Designing a minibinder against a Colwellia DUF4426 protein

The surface this binder covers, on a DUF4426 domain-containing protein from Colwellia, is made mostly of beta strands. It offers backbone groups for strand pairing, a hydrophobic patch, and a more polar area of glutamines and asparagines.

The target sequence is: MKYITAIVFSFLSLNVIAEDGLVTQFVITKTIKISEESETRQIYNNAVLVNFNDVHSIDFKGQYTFKITTRTDDFKKVNLLINLKDISTGKPYYVGGHAMDLTVGDSASFELNHSNTNITYSVQLDTSYGKLP

The starting binder, 63 residues long, is: MESLREILLRRQRELDAEYRELARRNGGVRVIINPDEDAEAIELEDGAIVIWPPLITEIVIKR

Here is the predicted structure of the unmutated complex.
């Protein structure tokens, strides 16, 4: 009785209940200084839903490769690692990475520095829970 | 629970408000806004769900 019941609940629980993921809404701002009086900003706004404790590499064709890595023990406090490539010029360019600790529901803002004085990248992100399909 | 599309579109409206404020402070800005209200959530090969096509805005700031 106990053995059969435990197996059945384990089966059903895995397939039906464990479906929360991490939503990350992000804004990438690429600022290109043209002159002392002029700049161009390209603002890229998107959102992704990914599994916790996983690695996802997402190619936004023509713009960016966005890699997101999450580690968590409690699905509330998350270590989040972001890596970004700029692919908008046809030659992939590694912009940088940023690791942070946050609680789901938090926002973060950071710059991905490179030695280029005329181009800067900044990221603003917000986190929340979402239902996986 | 808010959908990915709802989250994205709400953020886009906030960004648009920021661009308009930027334009007022700087005496004019050329802004190219590309909000696609027909954008759809799609599942990628690794199981991530994203909005496609993405929402991109380009602005030129002259002072």
């Amino acid at each position: 009785m106990k053995y059969i019941t435990a197996i059945v609940f384990s089966f059903l629980s895995l397939n039906v209940i464990a479906e929360d993921g991490l939503v990350t809404q992000f804004v990438i701002t690429k600022t290109i200084k043209i002159s002392e009086e002029s700049e161009t900003r390209q603002i890229y706004n998107n959102a992704v839903l990914v599994n916790f404790n996983d690695v996802h590499s997402i190619d936004f064709k023509g713009q960016y490769t966005f890699k997101i890595t999450t580690r968590t023990d409690d699905f509330k406090k998350v270590n989040l690692l972001i890596n970004l490539k700029d692919i908008s010029t046809g030659k992939p360019y590694y912009v940088g990475g940023h690791a942070m600790d946050l609680t789901v529901g938090d926002s973060a803002s950071f710059e991905l520095n490179h030695s280029n004085t005329n181009i800067t990248y900044s990221v603003q992100l917000d986190t929340s829970y979402g239902k996986l399909p | 629970m808010e959908s990915l599309r709802e989250i994205l579109l709400r953020r886009q409206r906030e960004l648009d408000a920021e661009y308009r404020e930027l334009a007022r402070r700087n005496g004019g800005v050329r802004v190219i806004i590309n909000p696609d209200e027909d954008a759809e959530a799609i599942e990628l090969e690794d199981g991530a769900i994203v909005i496609w096509p993405p929402l991109i805005t380009e602005i030129v700031i002259k002072r």

Every structure and every effect on binding described here is computed, not measured. The binder's first helix lies across target V23, Q25, V27 and N45. Its second and third strands cover target V48, I58 and F60, and its fourth strand and tail run along the target backbone from N45 to E37. Each candidate is built on the best design so far and compared with it, and its replacements are kept only if it ranks better.

1. What does A41P, in the binder's second strand, do? The ranking stays about level. Neither alanine nor proline makes a lasting contact with the target, which may be why the change matters so little. The alanine stays.

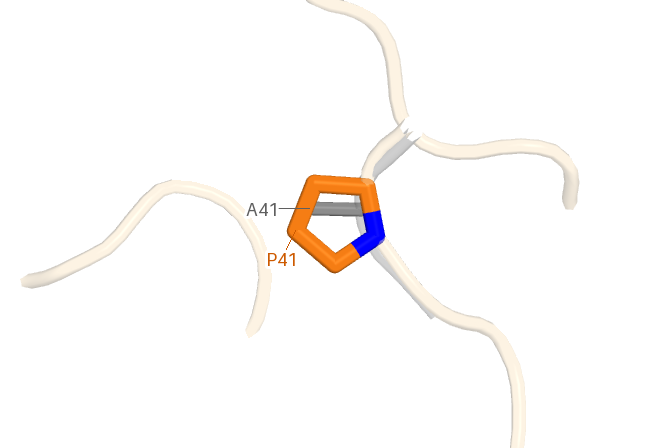
Binder replacement A41P, with the old side chain gray and the new one orange; target residues, blue in close-ups, are too distant to appear here. Here and below, any dashes link polar atoms that lie close in one sampled model; the text follows the consensus of the predictions, so the two can differ.

2. How does I59D fare in the fourth strand? It brings a large predicted loss. The isoleucine pairs its backbone with target R41 and rests against target I43, whereas the aspartate version cannot be placed reliably on the target. A charge probably makes a poor neighbour for that hydrophobic side chain.

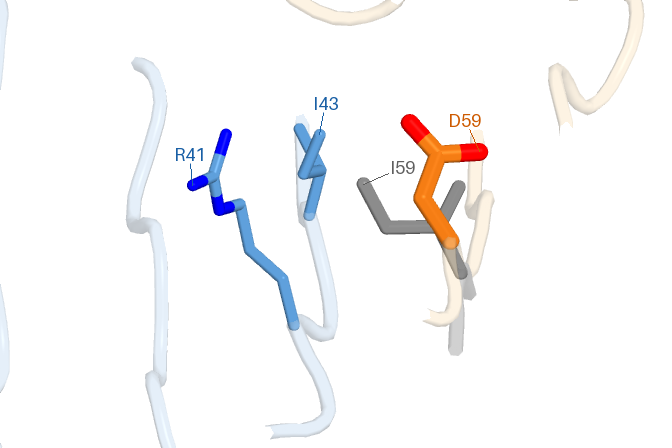
Binder replacement I59D beside target R41 and I43.

3. What about V50P, in the third strand? This candidate ranks worse. Valine sits on the hydrophobic patch of target V48, I58 and F60, and with proline the binder's placement becomes uncertain. Proline lacks a backbone NH and fits strands poorly, so it may disturb both the strand and its packing.

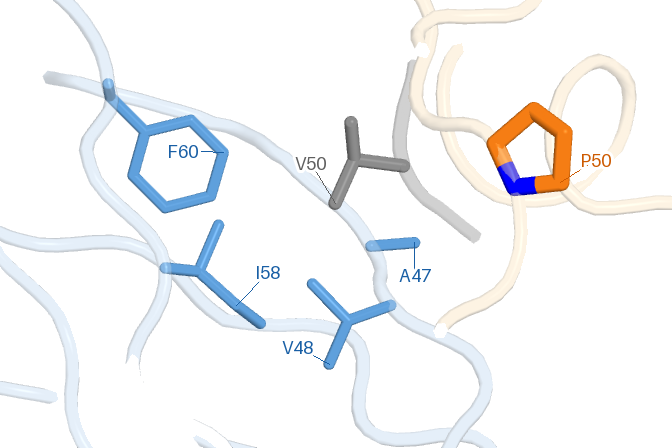
Binder replacement V50P, overlaid on the earlier design's pose, with target A47, V48, I58 and F60.

4. In the first helix, what follows from Q12Y? A predicted loss. Glutamine forms a hydrogen bond with target N45, while tyrosine leaves the complex without a dependable arrangement. The bulky ring presumably cannot stand in for the flexible amide.

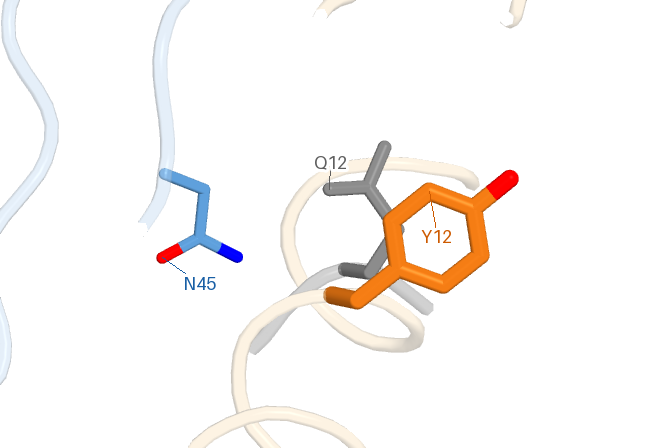
Binder replacement Q12Y next to target N45.

5. Where does I42V, in the second strand, leave the design? It ranks better, and the valine is carried forward. The side chain is a carbon smaller, but neither version touches the target consistently, so the contacts do not explain the gain.

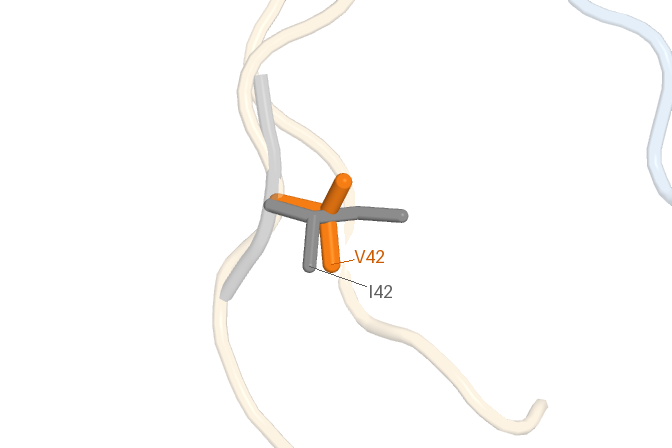
Binder replacement I42V, with no target residue near enough to draw.

6. What happens with R11Q in the first helix? The candidate ranks far worse. Arginine stretches over target Q25 and V27 and hydrogen-bonds to target Q124; with glutamine, no trustworthy binding arrangement emerges. The shorter, neutral side chain probably cannot do both jobs.

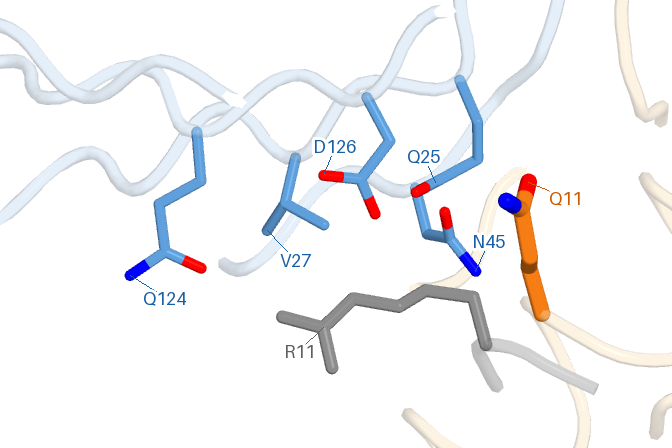
Binder replacement R11Q, overlaid on the earlier design's pose, with target Q25, V27, N45, Q124 and D126.

7. How does L44I, in the second strand, compare? It ranks worse. Both isomers lean on target I58, but contacts shift elsewhere. Binder I51 loses its backbone hydrogen bond to target N46, and binder L4 and W52 leave target A47 and F60, respectively. New packing, such as binder T57 against target I43, apparently does not compensate.

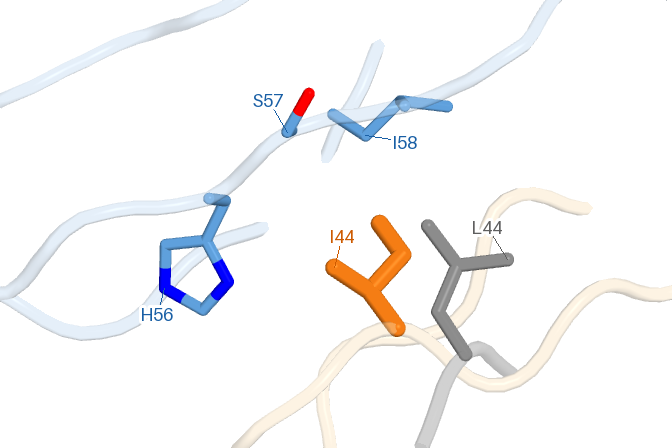
Binder replacement L44I, with the old binder overlaid on the new pose, near target H56, S57 and I58.

8. What comes of L4N+R63N, in the first helix and at the tail? Together they give a large predicted loss. Leucine nestles among target V23, A47, V48 and L49, while arginine pairs its backbone with target E37 and lies near the like charge of target R41. The altered binder has no reliable placement. Losing the hydrophobic leucine is a plausible cause, but neither replacement is tested alone.

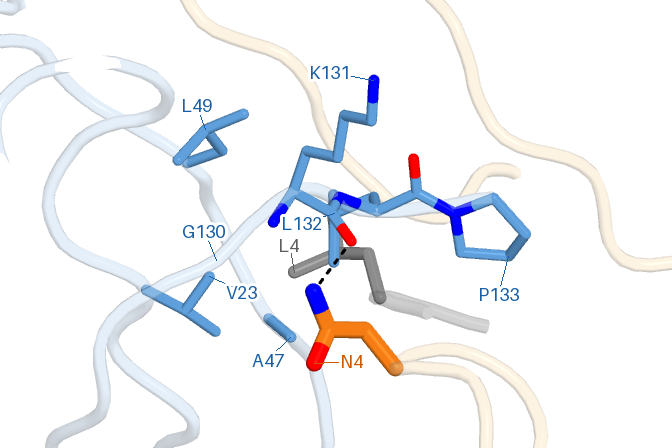
Binder replacement L4N among target V23, A47, L49 and G130 through P133.

9. And L8V, in the first helix? This is a large predicted gain, and it joins I42V in the best design so far. The backbone hydrogen bond to target N45 persists, while the side chain's packing moves from target N45 and N46 to N46 and A47. Binder R11 also settles against target N45, suggesting that the smaller valine lets the helix fit more snugly.

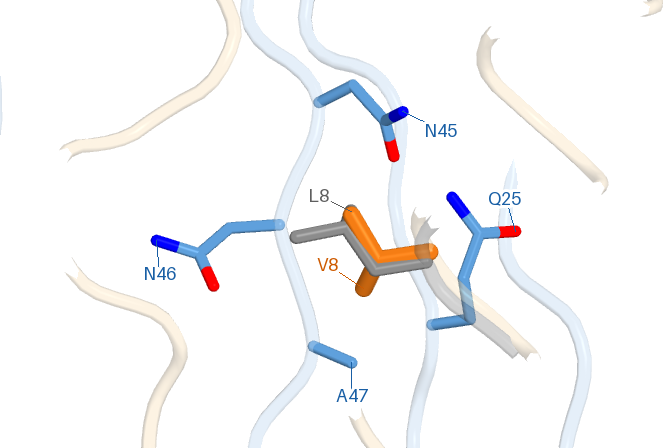
Binder replacement L8V with target Q25, N45, N46 and A47.

10. What is the effect of R11F+I61E, in the first helix and fourth strand? The pair ranks far worse. Phenylalanine touches target Q25 and D126 but gives up arginine's contacts with target V27, N45 and Q124. Glutamate keeps the backbone pairing with target E39 and trades isoleucine's packing for a salt bridge to target R41, at the price of lying near the negative charge of E39. Binder R63 also loses its pairing with target E37. Either replacement could be responsible.

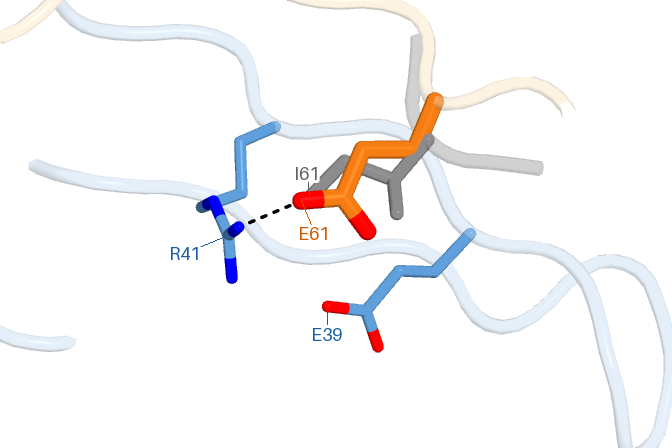
Binder replacement I61E beside target E39 and R41.

11. How does Y19V+N26P, in the first helix and a later loop, turn out? It ranks better, and both replacements are kept. Tyrosine rests on target I43, which valine only grazes, and binder I59 loses its contact with that residue too. Position 26 has no stable target contact before or after. Proline might stiffen the loop, but the contacts do not account for the gain, and neither replacement can be credited alone.

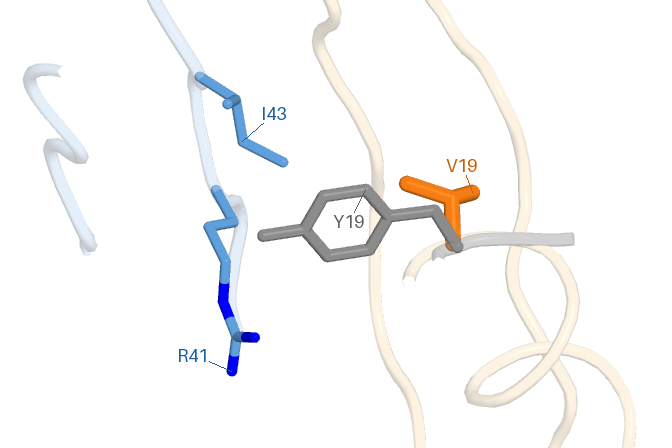
Binder replacement Y19V near target R41 and I43.

12. What if the first helix takes R11I+L15D? The predicted loss is large. Arginine spans target Q25, V27, N45 and Q124, and leucine covers target V27, I43 and N45; once both are replaced, it is unclear where the binder sits. Isoleucine cannot supply arginine's hydrogen bond, and aspartate brings charge to a partly hydrophobic spot, so both may contribute.

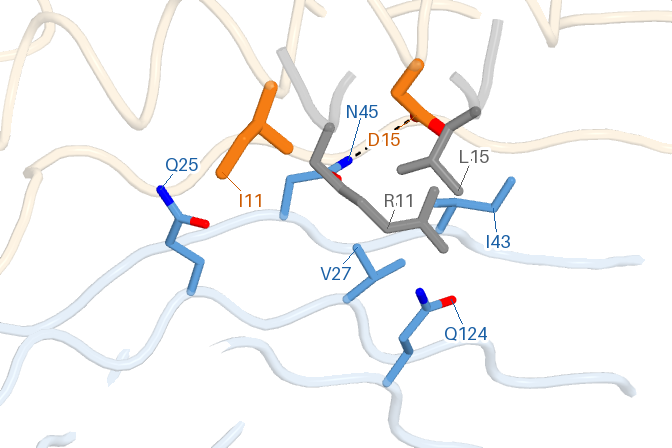
Binder replacements R11I+L15D with target Q25, V27, I43, N45 and Q124.

13. What does D46K do in the loop between the second and third strands? It ranks far worse. Aspartate hydrogen-bonds to target H56, whereas lysine makes a backbone hydrogen bond to target N51 instead. Among other shifts, binder A48 also leaves target H56. The short, acidic side chain seems to hold this loop against the histidine.

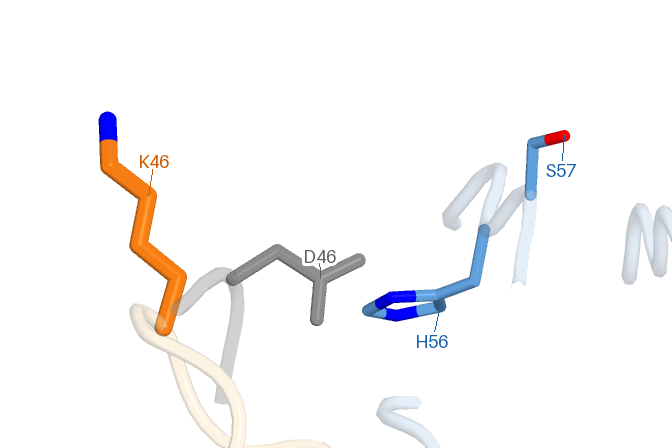
Binder replacement D46K beside target H56 and S57.

14. Back in the second strand, how does L44K fare? A large predicted loss follows. Leucine presses against target I58, while lysine merely brushes target I58 and D59, and binder R63 loses a salt bridge to target E39. Taken with L44I, this suggests that the position needs leucine's shape as well as its hydrophobicity.

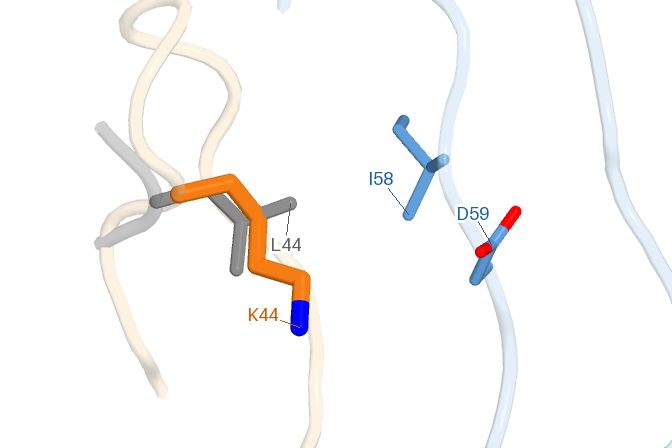
Binder replacement L44K next to target I58 and D59.

15. What about R11S+P54G, in the first helix and the loop before the fourth strand? This candidate ranks far worse. Serine touches and hydrogen-bonds to target Q25 but does not reach arginine's other partners, and glycine scarcely meets target Y44, where proline rests. Binder L15 also comes off target V27 and N45. The two effects cannot be separated, though every candidate that replaces binder R11 shows a large predicted loss.

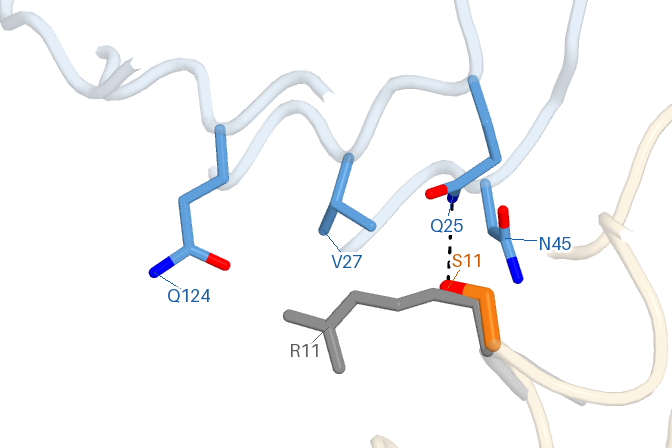
Binder replacement R11S with target Q25, V27, N45 and Q124.

16. Where does I59V, in the fourth strand, land? It ranks worse. Valine preserves the backbone pairing with target R41 but lacks the packing that isoleucine now makes against that residue. Considering I59D as well, the position appears to favor a hydrophobic side chain with enough reach.

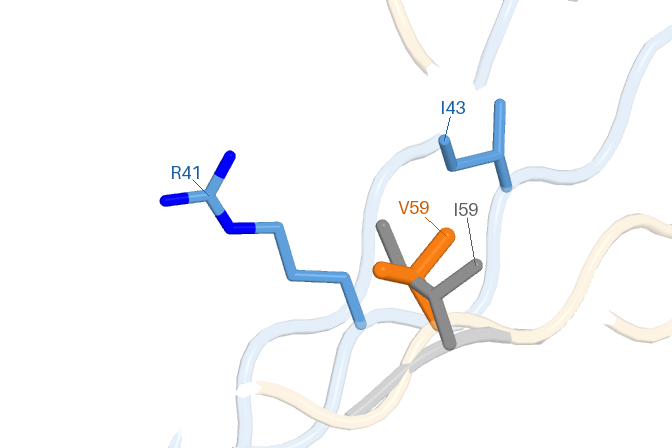
Binder replacement I59V beside target R41 and I43.

17. What follows from G47N, at the start of the third strand? The result is a large predicted loss. Glycine lightly touches target L49, while asparagine lies against target L132. Meanwhile binder D46 and A48 lose target H56, and binder V50 loses target V48. Glycine's small size and backbone freedom may be what lets these neighbours sit in place.

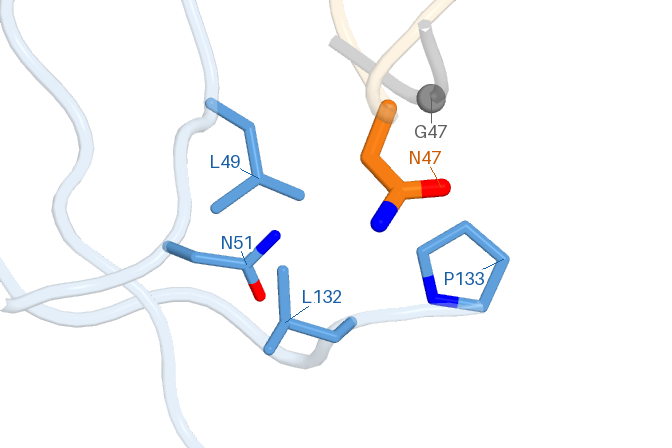
Binder replacement G47N among target L49, N51, L132 and P133.

18. How does the design respond to T57I, in the fourth strand? It ranks far worse. Threonine and isoleucine make the same backbone pairing with target I43. A small polar side chain gives way to a larger hydrophobic one, but the contacts leave the loss unexplained.

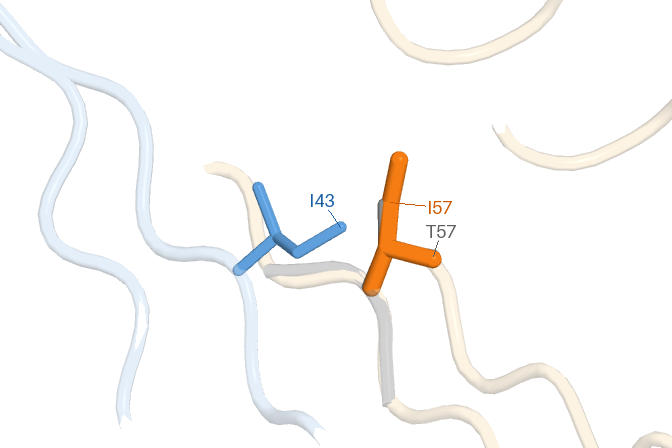
Binder replacement T57I next to target I43.

19. What does A48D bring to the third strand? A large predicted loss. Alanine tucks against target H56, whereas aspartate lies on target I58. Binder V50 loses that hydrophobic partner, and binder D46 loses its hydrogen bond to target H56. The larger, charged side chain probably crowds this corner of the interface.

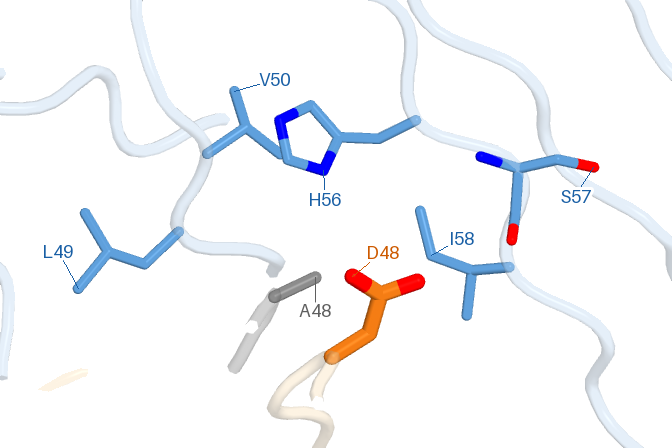
Binder replacement A48D with target L49, V50, H56, S57 and I58.

The best design overall is candidate 11, which carries L8V+Y19V+N26P+I42V. It ranks far better than the starting binder, and its interface is predicted with confidence.

Its sequence is: MESLREIVLRRQRELDAEVRELARRPGGVRVIINPDEDAEAVELEDGAIVIWPPLITEIVIKR

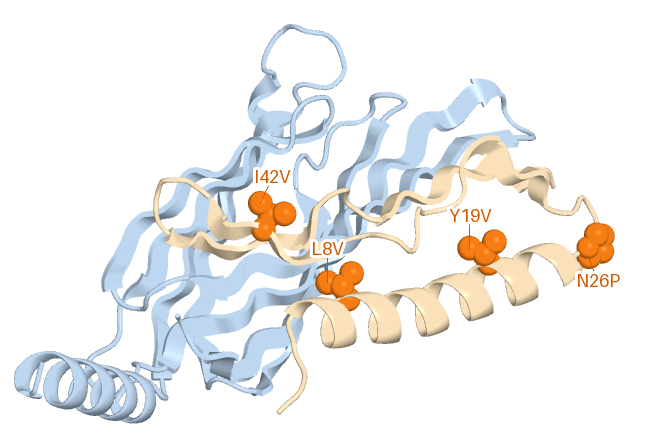
The whole final complex, with the target pale blue, the binder pale orange, and the side chains changed by L8V+Y19V+N26P+I42V as orange spheres.

So what does this target want from a binder? Along the binder's first helix, the predictions favor a compact valine at position 8, a glutamine at 12 to bond with target N45, and a long arginine at 11 that both packs and reaches target Q124. Leucines at binder positions 4 and 15 cover hydrophobic spots, though each is changed only alongside another residue.

Around target H56, I58 and F60, the predictions favor hydrophobic L44 and V50 on the binder, with its hydrogen-bonding D46 and small G47 and A48 between them. Along target E37 to N45, they favor continuous backbone pairing, with threonine at binder position 57 and isoleucine at 59. Binder V42 and the pair V19 and P26 are also favored, for reasons the contacts do not reveal.

The predictions argue against replacing binder R11, putting charge on hydrophobic contacts, reversing the charge at 46, enlarging 47 or 48, or placing proline at 50. Even conservative replacements need checking one by one: L8V gives a large predicted gain, while L44I and I59V both give predicted losses.